# Shaping a minibinder against an SRPBCC domain protein

The target is an SRPBCC domain-containing protein from Gammaproteobacteria, or possibly one domain of it: MAEILHQLFIKAPPNKIYQALTEQKGLASWWTRYVRTEALVNSIAEFTFNKGQVHLRMKILRLILNKAVVWHCLGGHPEWEDTQIYFELEPSGTGTIVHFAHRGWKRSTGILPQCSFDWARYLMSLRAYIEKGKGYPARD

The starting design is a helical minibinder of 83 residues: SVEDEIAAEYASSPKEESAAREFLESLDELEDIDDLDERFRKAFSIAARYAKKHGIDEDEAFYLFAEAWRNRPAIAERKRAQQ

Predicted starting complex, target first:
């Protein structure tokens, strides 16, 4: 199975990043404006793009306060089904290293290359939100 | 045109709309780049050029271009349907 791996440094403590990854306001500021989440393990978070044309459902598998967030992809795109998305937070000097993975892809030749580009661009949006107060979520 | 309609959908200002139209015409420049870092550098270069031309912020231009790039299959389909 293939995976998408990214790493970035954010000049902020892990708790600020964790909040941006788990709270509706944070997710809506860097990824997509249309988010529903309870931030509870086993609950389902919902993310909508393109005026409702794309609707992603994520089961929250793991929440380790200020350290890790893991989602299981239930639906949205067929190639995303049963994949998992990992955010792991490592304190480092004056900030935090974010280790990102999107794992469990059945093939590397479909939409995976595009998703790798998109995830990198959204992780930059996350960093901008945390460091500068303004993210760049998906546009409608 | 289809490009005009799509640019209006993605932009939040007249300056962004003007830039988005040219971004849509530049999407093909990324199609043959397989390396992620090279593709990002090219995307930033294109965005910076049009940001300066249209008087918009470079970061805003990059994320606007990245949105167009994300949606290029739908854009291409709309263009074919118009023919």
């Amino acid at each position: 199975m293939a995976e998408i791996l990214h790493q970035l440094f954010i000049k902020a403590p892990p708790n600020k990043i964790y909040q941006a990854l788990t709270e509706q306001k944070g997710l809506a500021s860097w990824w997509t404006r249309y988010v529903r989440t309870e931030a509870l393990v086993n609950s389902i978070a919902e993310f909508t793009f393109n005026k409702g044309q794309v609707h992603l459902r994520m089961k929250i598998l793991r929440l380790i306060l200020n350290k890790a967030v893991v989602w299981h992809c239930l639906g949205g795109h067929p190639e995303w089904e049963d994949t998992q998305i990992y955010f792991e937070l490592e304190p480092s000097g004056t900030g935090t290293i974010v280790h990102f993975a999107h794992r469990g892809w059945k093939r590397s030749t479909g939409i995976l290359p595009q998703c790798s580009f998109d995830w990198a661009r959204y992780l930059m949006s996350l960093r901008a939100y945390i460091e500068k107060g303004k993210g760049y979520p998906a546009r409608d | 045109s289809v490009e005009d309609e799509i640019a209006a959908e993605y932009a939040s200002s007249p300056k962004e709309e003007s830039a988005a139209r040219e971004f849509l015409e530049s999407l093909d420049e990324l199609e043959d780049i397989d390396d992620l870092d090279e593709r990002f550098r090219k995307a930033f270069s294109i965005a910076a050029r049009y940001a300066k031309k249209h008087g918009i912020d470079e970061d805003e231009a990059f994320y606007l271009f990245a949105e167009a790039w994300r949606n290029r299959p739908a854009i291409a389909e709309r263009k074919r349907a118009q023919q």

The site centers on a helical face of the target, where Phe117, Ala120 and Met124 offer nonpolar surface beside Gln114, Asp118 and Arg121. Nearby lie Lys132 and a loop carrying Lys134, Tyr136 and Arg139. The binder initially meets the nonpolar patch mainly with helix 3, while helix 4 runs from the loop to Gln114.

All structures and binding effects described here are computed, and none has been measured. Each mutant is made from, and compared with, the working design, meaning the best one so far.

## The contact faces of helices 3 and 4

The first mutant combines R39F, E60L and R70F and is predicted to be very harmful. It has no reliable bound arrangement, so only the original contacts can be read. Binder Glu60 forms salt bridges with target Lys134 and Arg139, binder Arg70 hydrogen-bonds to target Asn50 and Tyr122, and binder Arg39 rests on target Phe117. Hydrocarbon side chains cannot supply those polar bonds, which may explain the loss.

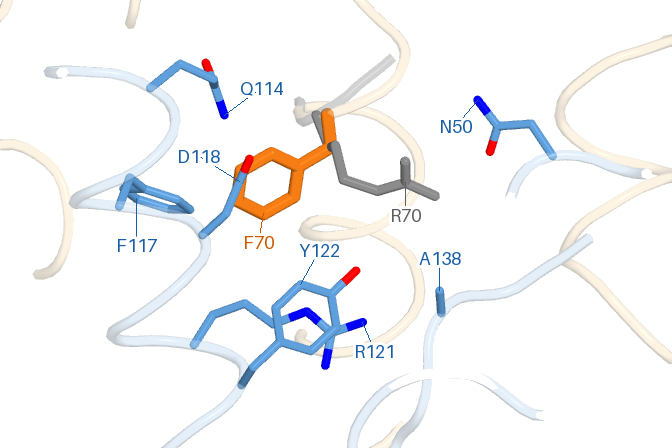
R70F laid onto the earlier design's pose, with the old side chain gray, the new one orange, and target residues including Asn50, Asp118 and Tyr122 blue. In every panel, a dashed line is a polar contact in that particular model; a bond that most other predictions lack is treated as absent in the text.

With L36W, E60D and F62V, the modelled interaction gets far weaker, again without a dependable pose. A bulky indole replaces the leucine lying on target Phe117, the acid facing target Lys134 and Arg139 becomes shorter, and a ring grazing target Met124 disappears. Crowding or lost reach could be responsible.

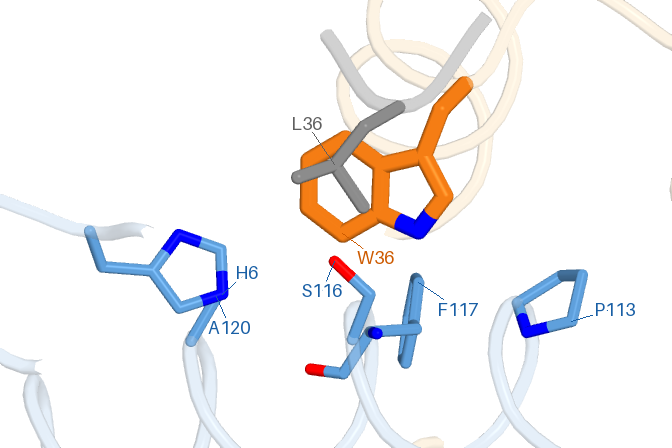
L36W superimposed on the earlier design's pose, near target Pro113, Ser116 and Phe117.

The pair E60V and R70S comes out behind in the prediction. Binder Val60 gives up both salt bridges and only brushes target Tyr136, while binder Ser70 hydrogen-bonds to target Gln114 and Asp118 in place of Asn50 and Tyr122. The whole binder shifts, taking its Phe40 away from target Arg121 and Met124 toward His6 and Ser116. The acid at position 60 may help hold the helices in register.

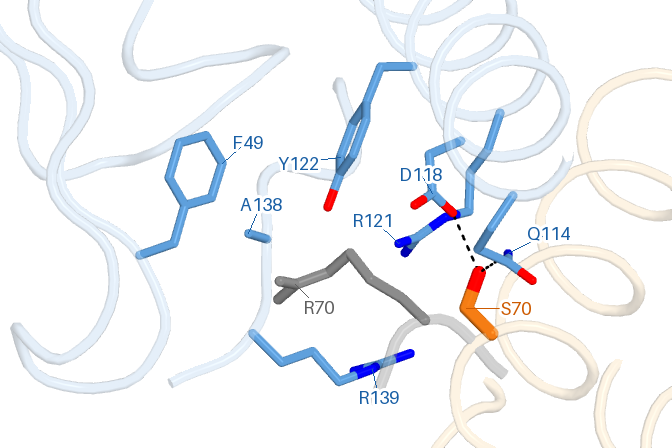
R70S among target Gln114, Asp118, Arg121 and Tyr122.

Together, L36P, R39T and Y63F are computed to be favorable. In helix 3, Pro36 moves from the leucine's partner, target Phe117, to Pro113 and Ser116; Thr39 stays on Phe117, and Ala43 joins it. In helix 4, Phe63 retains the tyrosine's contacts with target Arg121, Ser125 and Tyr136 and adds Met124. Binder Asp59 gains a salt bridge to target Lys132 and binder Glu60 a hydrogen bond to target Tyr136, although several contacts with target Arg139 go. Smaller side chains plausibly let the helices settle more snugly. All three edits are carried forward, with their separate contributions unresolved.

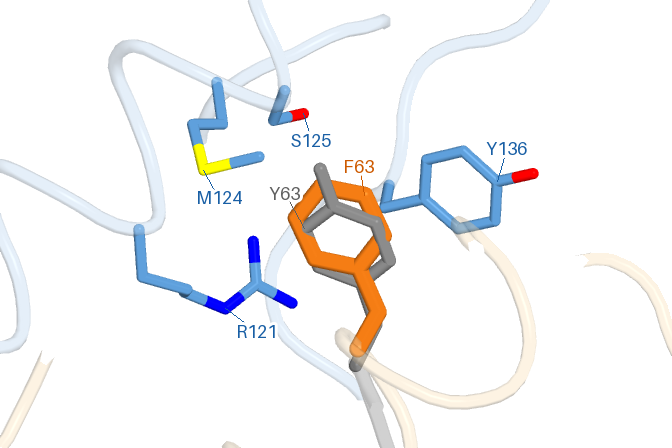
Y63F beside target Arg121, Met124, Ser125 and Tyr136.

## Positions away from the contact surface

When E31S and A68L are introduced, the modelled interface improves. Neither position, in binder helices 2 and 4 respectively, touches the target steadily before or after, so the contacts do not explain the gain. Both edits enter the working design.

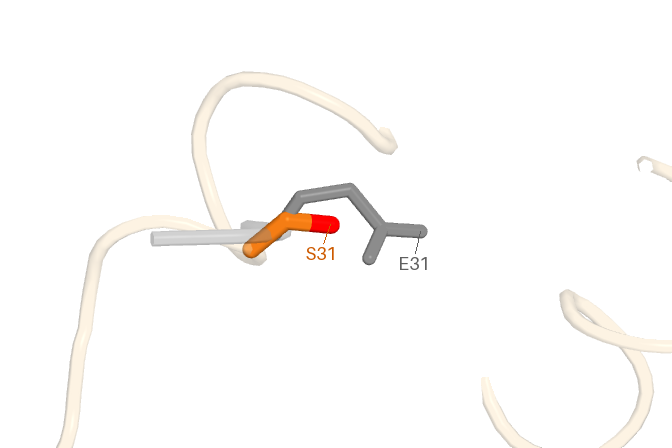
E31S, with no target residue close enough to be drawn.

## Around target Phe117 and Met124

The edits F40Y and D59E are computed to be strongly unfavorable. Binder Tyr40 still lies on target Phe117, Ala120 and Met124, but no longer on Arg121. Binder Glu59 keeps the salt bridge to target Lys132 yet loses the aspartate's packing on Tyr136, and neighboring Glu60 loses its hydrogen bond to that ring. A hydroxyl may sit poorly in the nonpolar patch, or the longer acid may disturb the fit against the loop.

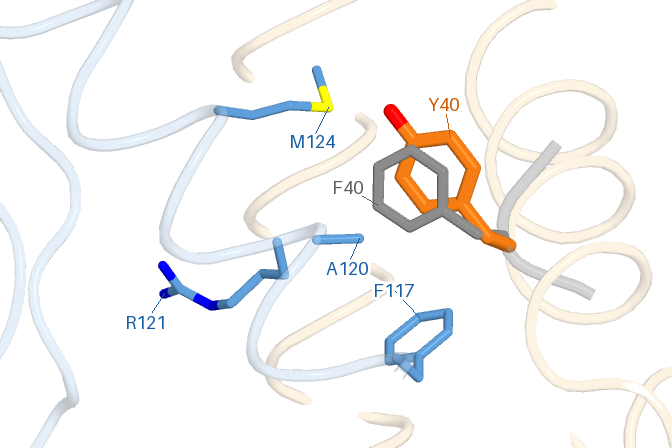
F40Y against target Phe117, Ala120, Arg121 and Met124.

A66I with R70N is predicted to be harmful. Binder Ile66 adds target Arg121 to the alanine's contact with Phe117, but binder Asn70 gives up the salt bridge that Arg70 makes with target Asp118 in the working design. Binder Pro36, Ala43 and Phe62 also lose packing, which suggests that the larger residue at 66 may prop the surfaces apart.

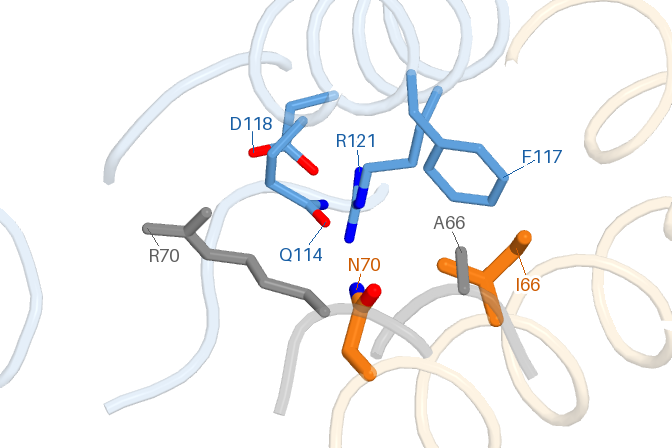
A66I and R70N near target Gln114, Phe117, Asp118 and Arg121.

W69F with R70S is predicted to be harmless, though no better, and is not retained. The smaller ring at binder position 69 still covers target Phe117. Binder Ser70 trades the salt bridge for hydrogen bonds to target Gln114 and Asp118, which may compensate. This tolerance points to E60V as the likelier liability in the earlier mutant containing Ser70, although the backgrounds differ.

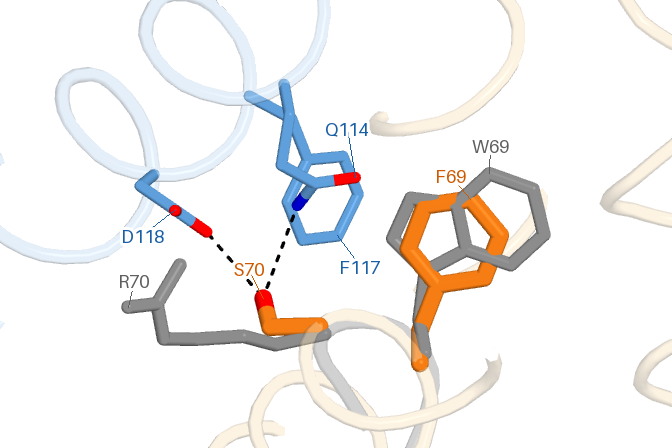
R70S and W69F beside target Gln114, Phe117 and Asp118.

The mutant carrying F40W and D57E comes out far behind in the prediction. Like tyrosine, binder Trp40 keeps target Phe117, Ala120 and Met124 and lets go of Arg121. Position 57, in a binder loop, loses only a glancing contact with target Tyr136. These small changes hardly explain so large a drop, but both substitutions at 40 enlarge the side chain, hinting at a space that just fits phenylalanine.

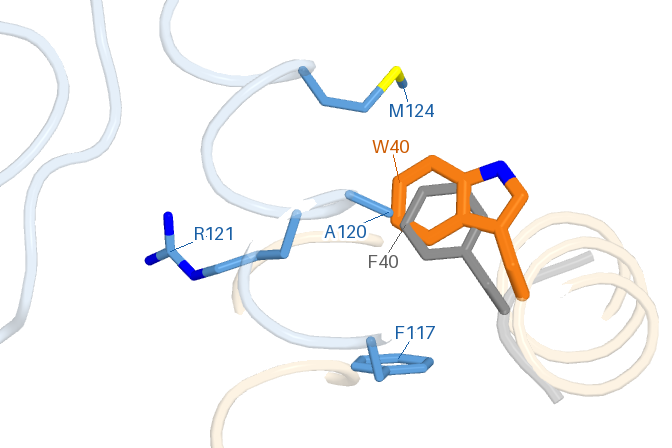
F40W with target Phe117, Ala120, Arg121 and Met124.

With P36A and A43D, the modelled interface deteriorates sharply. Binder Ala36 makes only faint contacts where proline sat against target Pro113 and Ser116, and binder Asp43 scarcely reaches target Phe117, on which the alanine rested. Binder Ala66 also leaves that ring. Placing a carboxylate by an aromatic face probably strips it of water without offering a partner, and the loss of proline's packing may add to the cost.

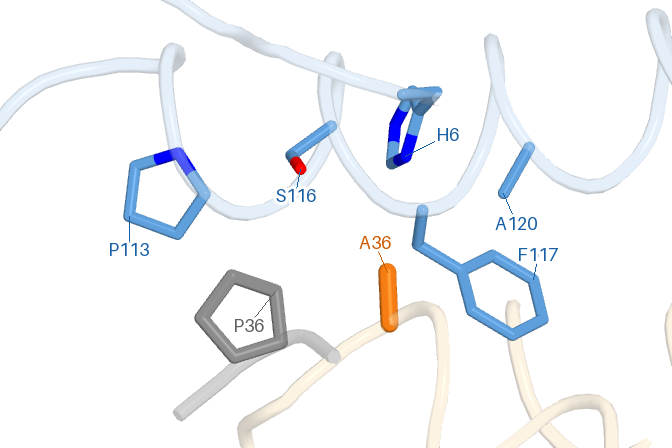
P36A near target His6, Pro113, Ser116, Phe117 and Ala120.

A43V and W69Y make the modelled interaction stronger, and both join the working design. Each binder position contacts target Phe117 before and after. Valine offers more nonpolar surface than alanine and tyrosine retains an aromatic face, so a closer fit around that ring is a reasonable inference. Binder Phe40 loses target Arg121 here too, so that loss alone is unlikely to explain the earlier results at position 40.

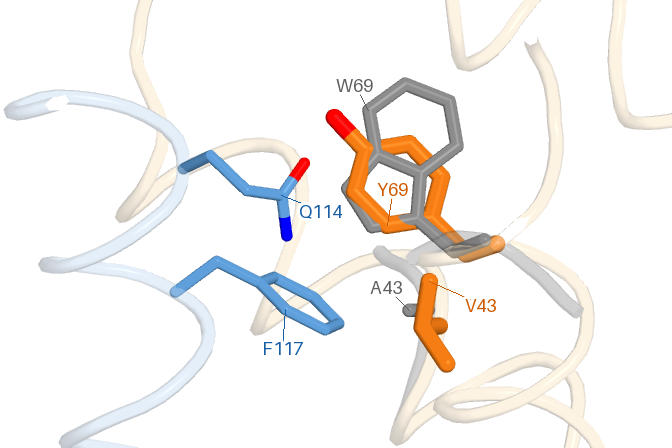
W69Y and A43V with target Gln114 and Phe117.

## Helix 4 and the target loop

F63S combined with E67F is computed to be unfavorable. Binder Ser63 hydrogen-bonds to target Arg121 and still touches Tyr136, but abandons Met124 and Ser125. Binder Phe67 lies against target Arg139, as the glutamate did. Binder Glu60 also loses its bonds to target Lys134 and Tyr136, suggesting that the ring at 63 helps position its neighbors.

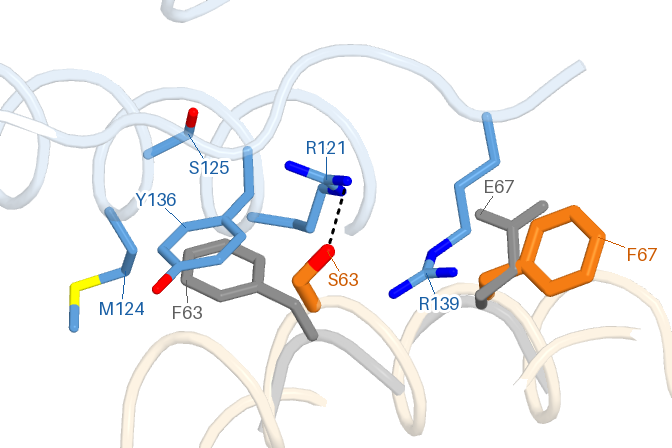
F63S and E67F among target Arg121, Met124, Ser125, Tyr136 and Arg139.

The triple edit D59V, E60Q and A66M is predicted to be severely harmful, and yields no trustworthy pose. It removes both binder charges that pair with target Lys132 and Lys134, and puts a long side chain where alanine meets target Phe117. Lost charge pairing and crowding are both plausible causes.

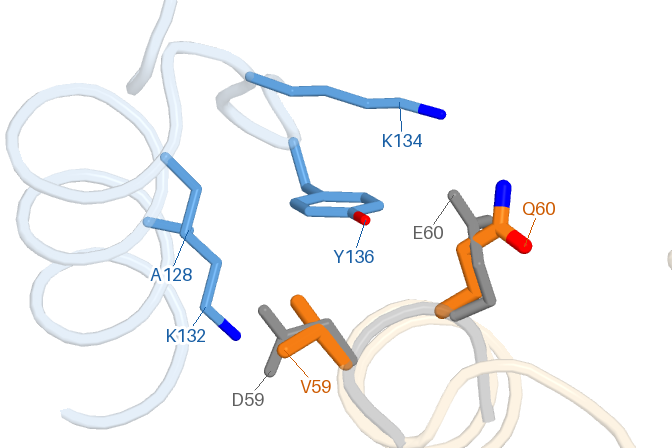
D59V and E60Q laid onto the earlier design's pose, beside target Lys132, Lys134 and Tyr136.

D59F and F63L leave the modelled interaction much weaker. Binder Phe59 spreads across target Met124, Ser125, Ala128 and Tyr136 but forfeits the salt bridge to Lys132. Binder Leu63 keeps only target Arg121 and Tyr136, and binder Phe62 loses target Met124. A ring at 59 apparently cannot make up for the missing charge and the missing ring at 63.

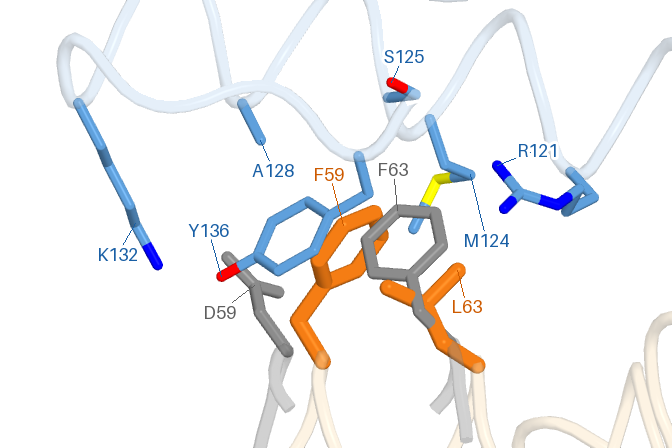
D59F and F63L near target Arg121, Met124, Ser125, Ala128, Lys132 and Tyr136.

With E67V and R72E, the design comes out behind in the prediction. Binder Val67 continues to touch target Arg139, though without a complementary charge. Binder Glu72 has no steady partner, whereas the arginine hydrogen-bonded to target Gln114. Either loss could matter, and an acid at 72 may also be disfavored by target Asp118 nearby.

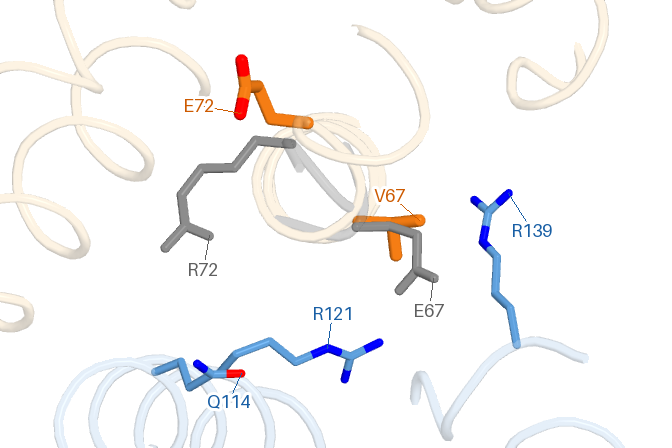
E67V and R72E with target Gln114, Arg121 and Arg139.

F63V together with Y69F is computed to be highly unfavorable. Binder Val63 retains only target Tyr136, losing Arg121, Met124 and Ser125, and binder Glu60 loses its hydrogen bond to Tyr136. Binder Phe69 stays on target Phe117 and was tolerated in an earlier mutant, making the shortened side chain at 63 the likelier cause.

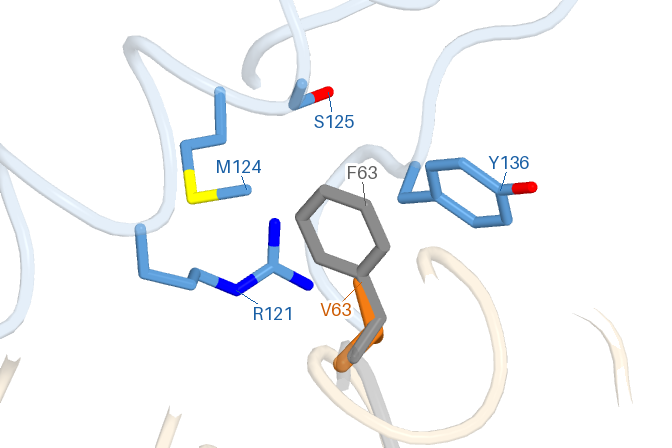
F63V facing target Arg121, Met124, Ser125 and Tyr136.

Under F44Y, D59P and F63N, the modelled interface deteriorates. Binder Tyr44 preserves the contact with target Met124, while binder Pro59 touches target Tyr136 but cannot pair with Lys132. Binder Asn63, like serine, hydrogen-bonds to target Arg121 and leaves Met124 and Ser125. Both mutants with a polar residue at 63 lose less than those with leucine or valine, perhaps because of that bond, although their other edits differ.

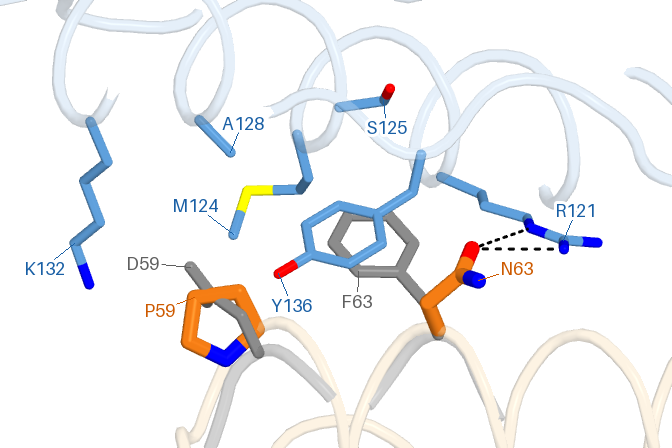
F63N and D59P among target Arg121, Met124, Ser125, Lys132 and Tyr136.

## The resulting interface

The best design overall carries E31S, L36P, R39T, A43V, Y63F, A68L and W69Y. It comes out far ahead of the start in the prediction, and its interface is modelled with confidence.

Its sequence is: SVEDEIAAEYASSPKEESAAREFLESLDELSDIDDPDETFRKVFSIAARYAKKHGIDEDEAFFLFAELYRNRPAIAERKRAQQ

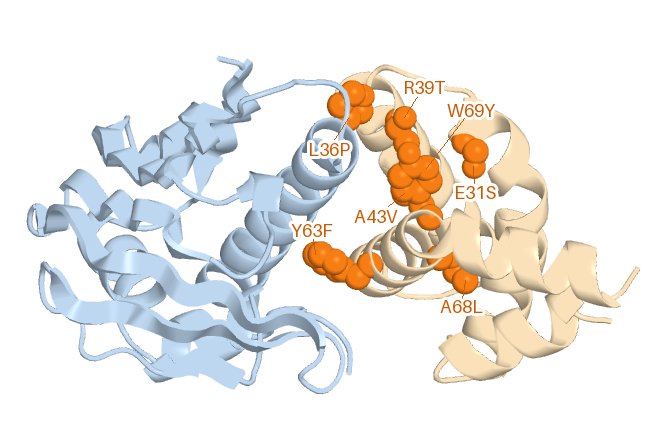
The whole final complex, with the target pale blue, the binder pale orange, and side chains that differ from the start shown as orange spheres.

Because every mutant combines edits, preferences at single positions remain inferences. The predictions favor a close, largely nonpolar enclosure of target Phe117, built from binder Thr39, Phe40, Val43, a small Ala66 and an aromatic residue at 69, with Pro36 against target Pro113 and Ser116. Binder Phe40, Phe44, Phe62 and Phe63 cover target Met124, and Phe63 also spans Arg121, Ser125 and Tyr136.

Around this core, the predictions favor complementary polar groups: binder Asp59 and Glu60 for target Lys132, Lys134 and Tyr136, binder Arg72 for target Gln114, and arginine or serine at 70 for target Asp118. Binder Glu67 and a backbone hydrogen bond from Tyr10 meet target Arg139. The changes to avoid, by these predictions, are enlarging the side chain at 40 or 66, placing an acid at 43 or 72, removing the ring at 63, and neutralizing the acids at 59 and 60.